# Designing a minibinder against the Toprim domain of RecR

A phenylalanine flanked by two tyrosines marks a helical surface on the Toprim domain of recombination protein RecR from *Rickettsia conorii*. A 63-residue minibinder lays two helices across this surface and a neighbouring loop. All structures and outcomes described here are computed, so they are plausible predictions that no measurement has confirmed.

Target sequence: SIIAIVETVAELWAMERSGNFKGLYHVLGHNLSATSRQNPSILRLPELLTRCFAENIKEVIIATNSTLEGQTTAYFITEYLKEHPAKISRLASGIP

Starting binder: GLSKKQQKRIARLMAKLPRLTRRLAWMVKEKERDPNSGITDKDINAQFQKVADVLDEIKAAEQ

Each trial mutates binder residues in the baseline, the best design so far. Their contact partners always belong to the target.

## The second helix beside Leu68

Trial 1 changes Leu55 to Met and Asp56 to Ala. The leucine rests on Ala34 and Leu68, and the aspartate forms a salt bridge with Arg37. Predicted binding is greatly improved, and both mutations are kept. Met55 reaches Ser33, Leu68, Glu69 and Thr72, while Ala56 only grazes Ala34. Flexible methionine may fit better than branched leucine, although the two mutations are not separated.

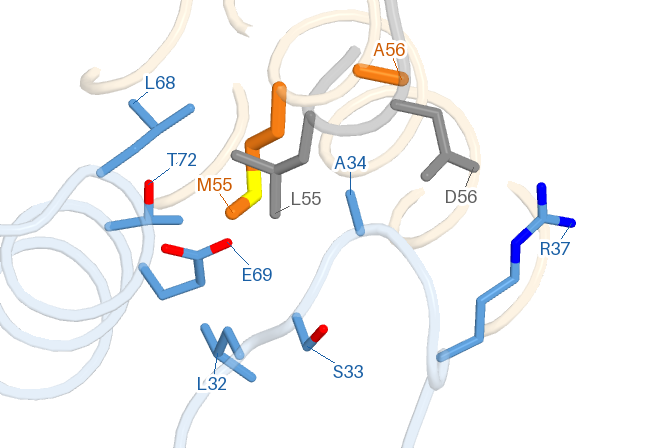
Leu55 to Met and Asp56 to Ala, with old side chains gray, new ones orange, and target residues including Ala34, Arg37 and Leu68 blue. Dashes in these pictures mark polar contacts in a single prediction; the text goes by what most predictions agree on, which may be fewer bonds.

## The Tyr75 surface and its acidic surroundings

Trial 2 changes Arg22, which lies against Glu79, to His. Predicted affinity increases, and His22 joins the baseline. Its ring touches Tyr75 as well as Glu79, and binder Arg33 gains a salt bridge with Glu83. A compact ring may suit this partly aromatic surface.

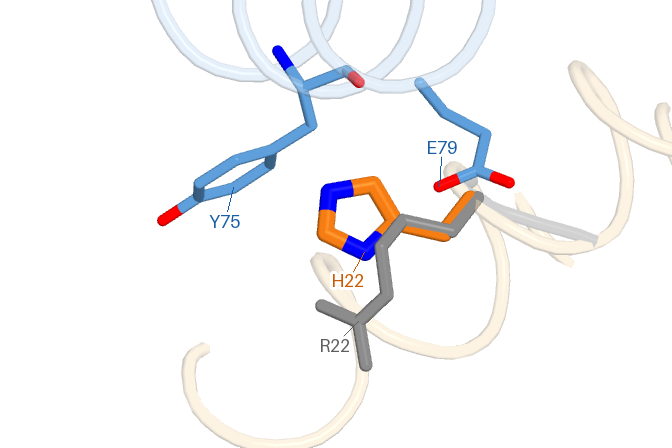
Arg22 to His beside target Tyr75 and Glu79.

Trial 3 combines Met14 to Phe with Pro18 to Met, at positions touching Leu68 and Tyr75 respectively. The pair comes out behind in the prediction. Both keep their partners, but binder Thr21 loses Thr72 and His22 loses Tyr75, suggesting that the added bulk shifts the helix.

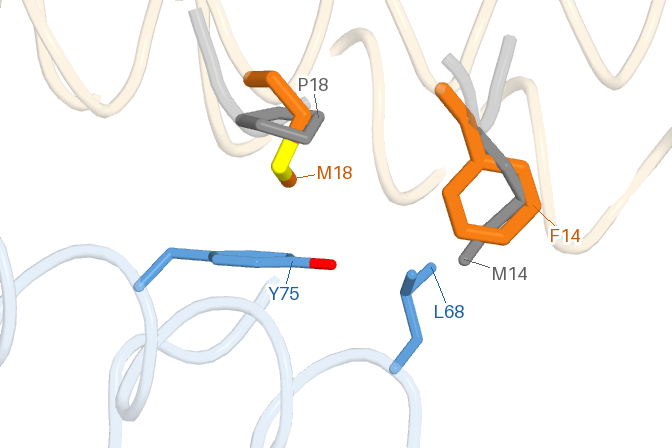
Met14 to Phe and Pro18 to Met near target Leu68 and Tyr75.

Trial 4 changes Pro18 to Ala, Glu32 to Asp, Phe48 to Leu and Lys59 to Arg. Beforehand, Pro18 touches Tyr75, Glu32 hydrogen-bonds to Tyr80, Phe48 contacts Leu32, Arg37 and Pro40, and Lys59 pairs with Glu69. Predicted binding is essentially unchanged, and the baseline stands. Ala18 and Arg59 preserve the old contacts, whereas Asp32 and Leu48 scarcely reach the target, so the interactions lost there may be dispensable or offset elsewhere.

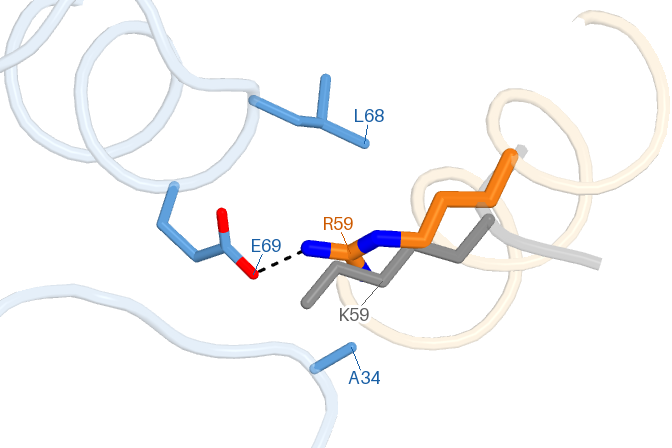
Lys59 to Arg near target Leu68 and Glu69.

Trial 5 changes His22 to Arg and Lys29 to Arg. The histidine touches Tyr75 and Glu79, and the lysine meets Tyr80 and Glu83. Predicted affinity decreases slightly. Both arginines retain these partners and Arg29 adds Leu49, so the contacts offer no clear explanation.

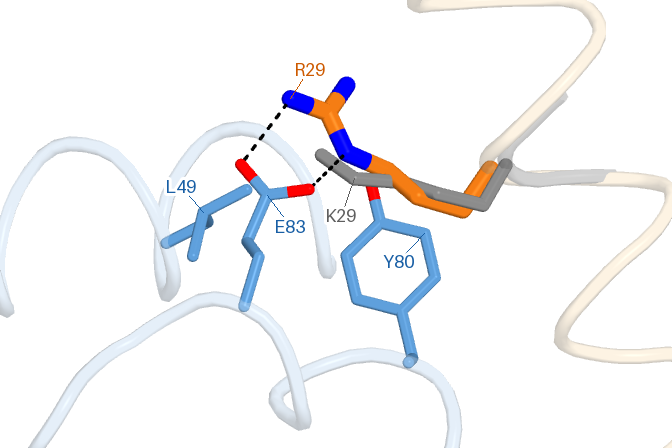
Lys29 to Arg among target Leu49, Tyr80 and Glu83.

Trial 6 pairs Glu32 to Asp with Lys59 to His, altering the partners of Tyr80 and Glu69. The modelled interface deteriorates. Asp32 keeps the hydrogen bond to Tyr80 but loses the packing, and His59 replaces the salt bridge with a hydrogen bond. Losing a positive charge beside Glu69 may contribute.

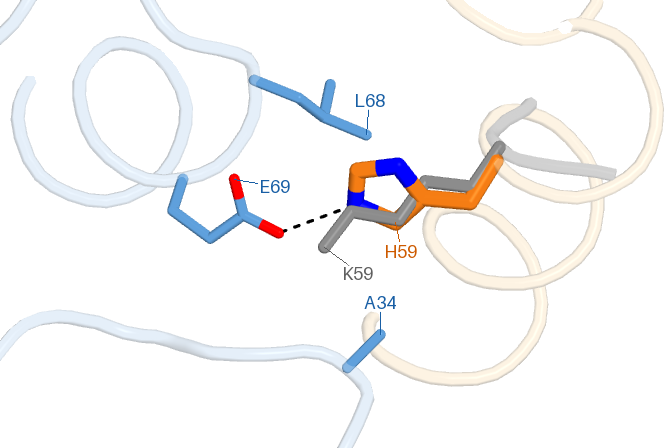
Lys59 to His near target Leu68 and Glu69.

## The centre around Thr72 and Phe76

Trial 7 changes Pro18 to Phe and Thr21 to Tyr. Both original residues touch Tyr75, and the threonine also meets Thr72 and Phe76. Predicted binding is sharply reduced, and the binder cannot be placed reliably. There may be too little room for the two rings.

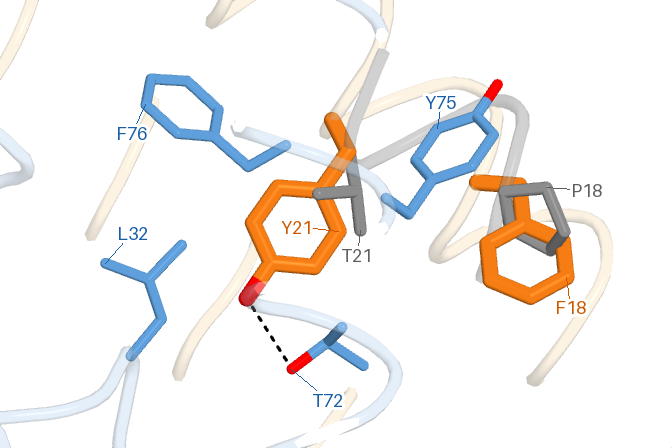
Pro18 to Phe and Thr21 to Tyr with target Thr72, Tyr75 and Phe76.

Trial 8 returns Met55 to Leu and Ala56 to Asp, replacing the methionine between Ser33 and Thr72 and the alanine near Ala34. The design falls far behind in the prediction, with no dependable binding geometry. This agrees with trial 1, again without distinguishing the two positions.

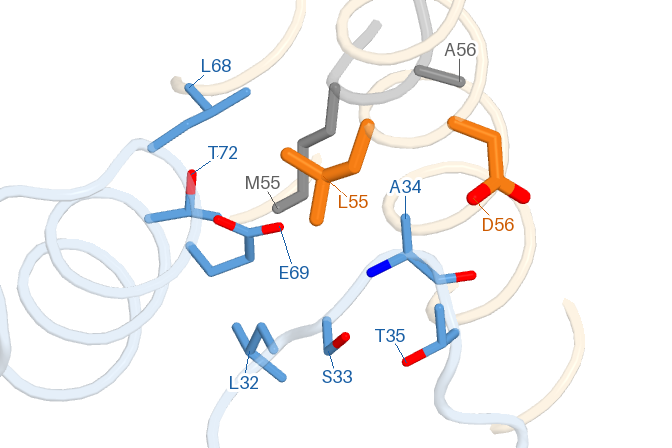
Met55 to Leu and Ala56 to Asp with target Ser33, Ala34, Leu68 and Thr72.

Trial 9 changes Leu17 to Tyr, Thr21 to Tyr, Leu24 to Val and Ala52 to Thr. The first three cover Tyr75 and Phe76 between them, while Ala52 touches Ala34. Predicted affinity decreases steeply, and the binder's position becomes uncertain. Tyr21, shared with trial 7, may cause crowding, though it is not tested alone.

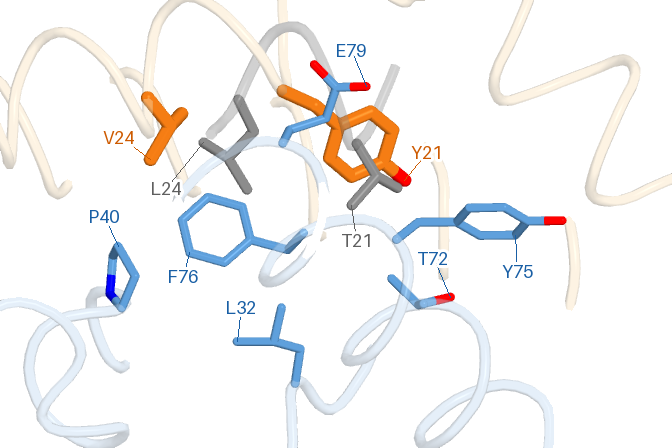
Thr21 to Tyr and Leu24 to Val with target Pro40, Tyr75 and Phe76.

## The Tyr80 edge and the Ser33 loop

Trial 10 changes Lys29 to Arg, Glu32 to Asp, Phe48 to Leu and Ala52 to Gln. The first two contact Tyr80, with Lys29 also bridging to Glu83, while the others lie along the target from Leu32 to Pro40. The combination is predicted to boost binding and becomes the baseline. Arg29 engages the side chain and backbone of Glu79, Asp32 hydrogen-bonds to Tyr80, and Leu48 makes little contact. Gln52 hydrogen-bonds to the backbone of Ser33 and Ser36. These polar links may secure both edges, but no single mutation can take the credit.

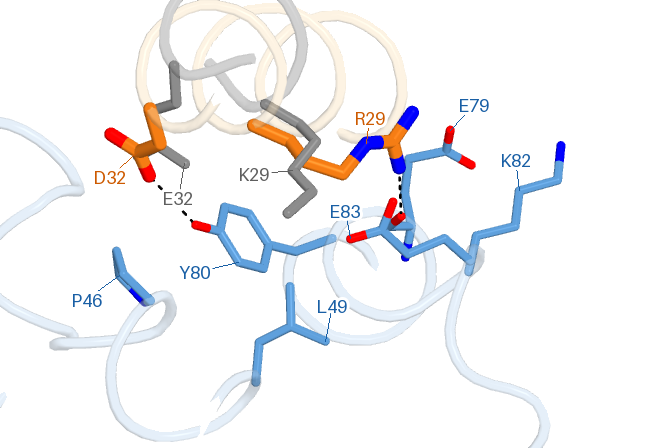
Lys29 to Arg and Glu32 to Asp near target Glu79, Tyr80 and Glu83.

Trial 11 changes Met55, now nestled among Ser33, Ala34, Leu68, Glu69 and Thr72, to Glu. The modelled interface deteriorates severely. Glu55 hydrogen-bonds to Ser33 and Thr72 but loses Ala34 and Glu69. The new bonds probably cannot repay the cost of confining a negative charge near Leu68 and acidic Glu69.

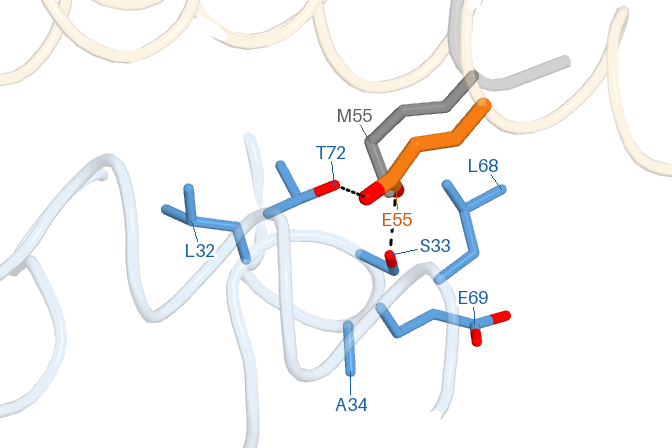
Met55 to Glu among target Ser33, Leu68, Glu69 and Thr72.

## Across the aromatic helix and the loop

Trial 12 changes Pro18 to Tyr and Leu24 to Ser. The proline sits on Tyr75, and the leucine spans Pro40 and Phe76. Predicted binding is greatly reduced. Tyr18 still meets Tyr75, but Ser24 retains only Phe76, and the salt bridges of binder Arg29 and Arg33 disappear. Lost hydrophobic cover, added bulk or both could be responsible.

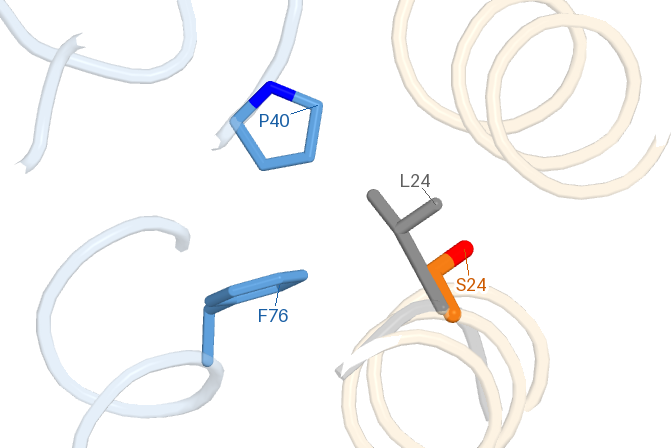
Leu24 to Ser beside target Pro40 and Phe76.

Trial 13 shortens Gln52, which bonds to the Ser33 and Ser36 backbone, to Asn. This is predicted to diminish binding. Asn52 still touches Ala34 and bonds to Ser36 but misses Ser33, suggesting that glutamine's extra length lets its amide span the loop.

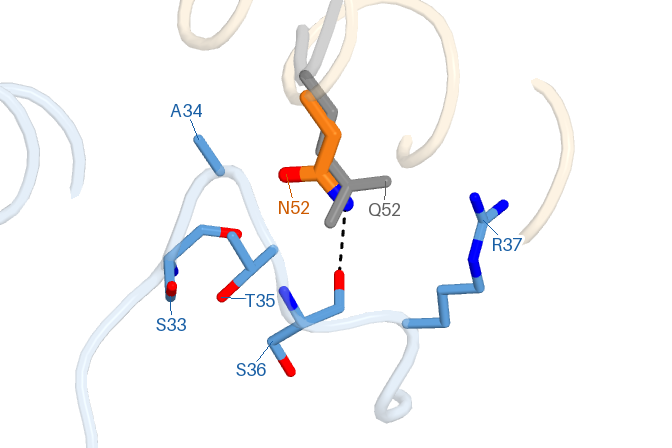
Gln52 to Asn beside target Ser33, Ala34 and Ser36.

Trial 14 changes Pro18 to Trp, Leu48 to Thr, Gln52 to Asn and Met55 to Asn. The original residues respectively touch Tyr75, skim Gln38 and Pro40, bond to the loop, and lie between the loop and Leu68. Predicted affinity drops sharply, leaving no trustworthy placement. Polarity at position 55 may contribute, as in trial 11, but the effects cannot be untangled.

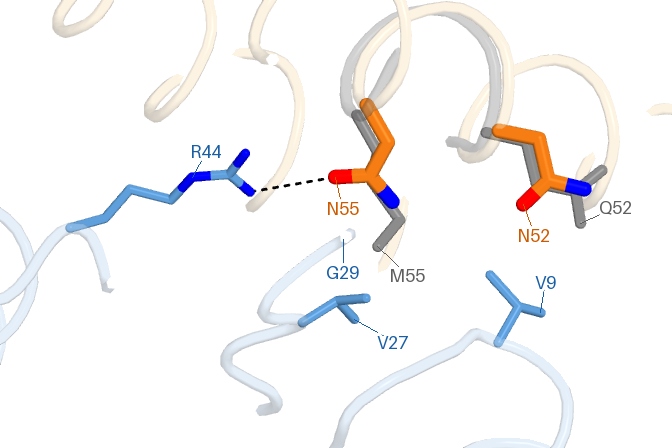
Met55 to Asn and Gln52 to Asn, with the old binder superimposed on the new pose, near target Val9, Val27, Gly29 and Arg44.

Trial 15 changes Pro18 to Ala and His22 to Arg, where both residues touch Tyr75 and the histidine also meets Glu79. The design comes out behind in the prediction. These contacts persist, but binder Thr21 loses Thr72 and Arg29 loses its bonds to Glu79, hinting at a shifted helix.

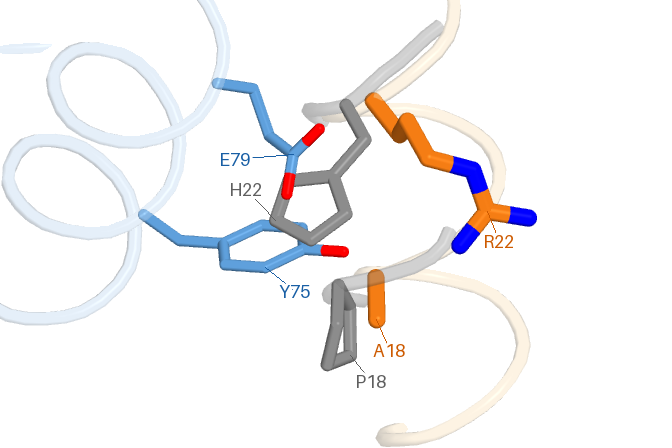
Pro18 to Ala and His22 to Arg beside target Tyr75 and Glu79.

## The interface as a whole

The best design comes from trial 10 and carries His22, Arg29, Asp32, Leu48, Gln52, Met55 and Ala56. Its interface is modelled with confidence, and predicted binding is greatly improved over the start.

Final binder: GLSKKQQKRIARLMAKLPRLTHRLAWMVREKDRDPNSGITDKDINAQLQKVQDVMAEIKAAEQ

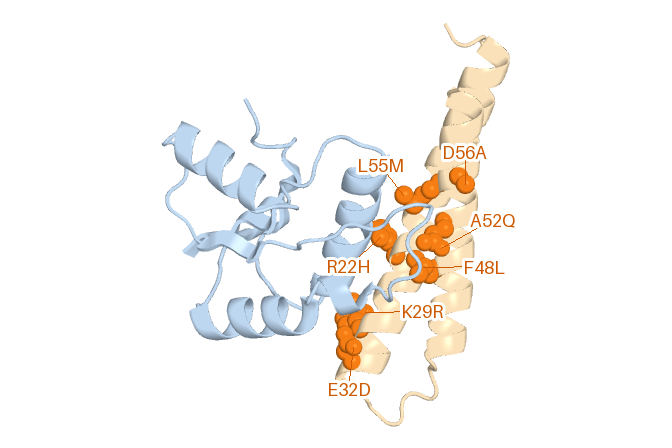
The final complex, with the target pale blue, the binder pale orange and side chains that differ from the start as orange spheres.

On the binder's first helix, the predictions favor compact Pro18, Thr21 and Ala25 and hydrophobic Leu24 and Val28 over the target's Tyr75, Phe76 and Tyr80. Histidine is preferred to arginine at position 22, and Arg29 and Arg33 complement the target's Glu79 and Glu83. On the second helix, they favor flexible, nonpolar Met55 together with Ala56, a glutamine at 52 to reach the loop backbone, and probably a positive charge at 59 facing Glu69. Position 48 appears more tolerant. They disfavor a negative charge at 55 and a shorter amide at 52, and, on the evidence of combined mutations only, bulky residues at 18 or 21 and smaller ones at 24.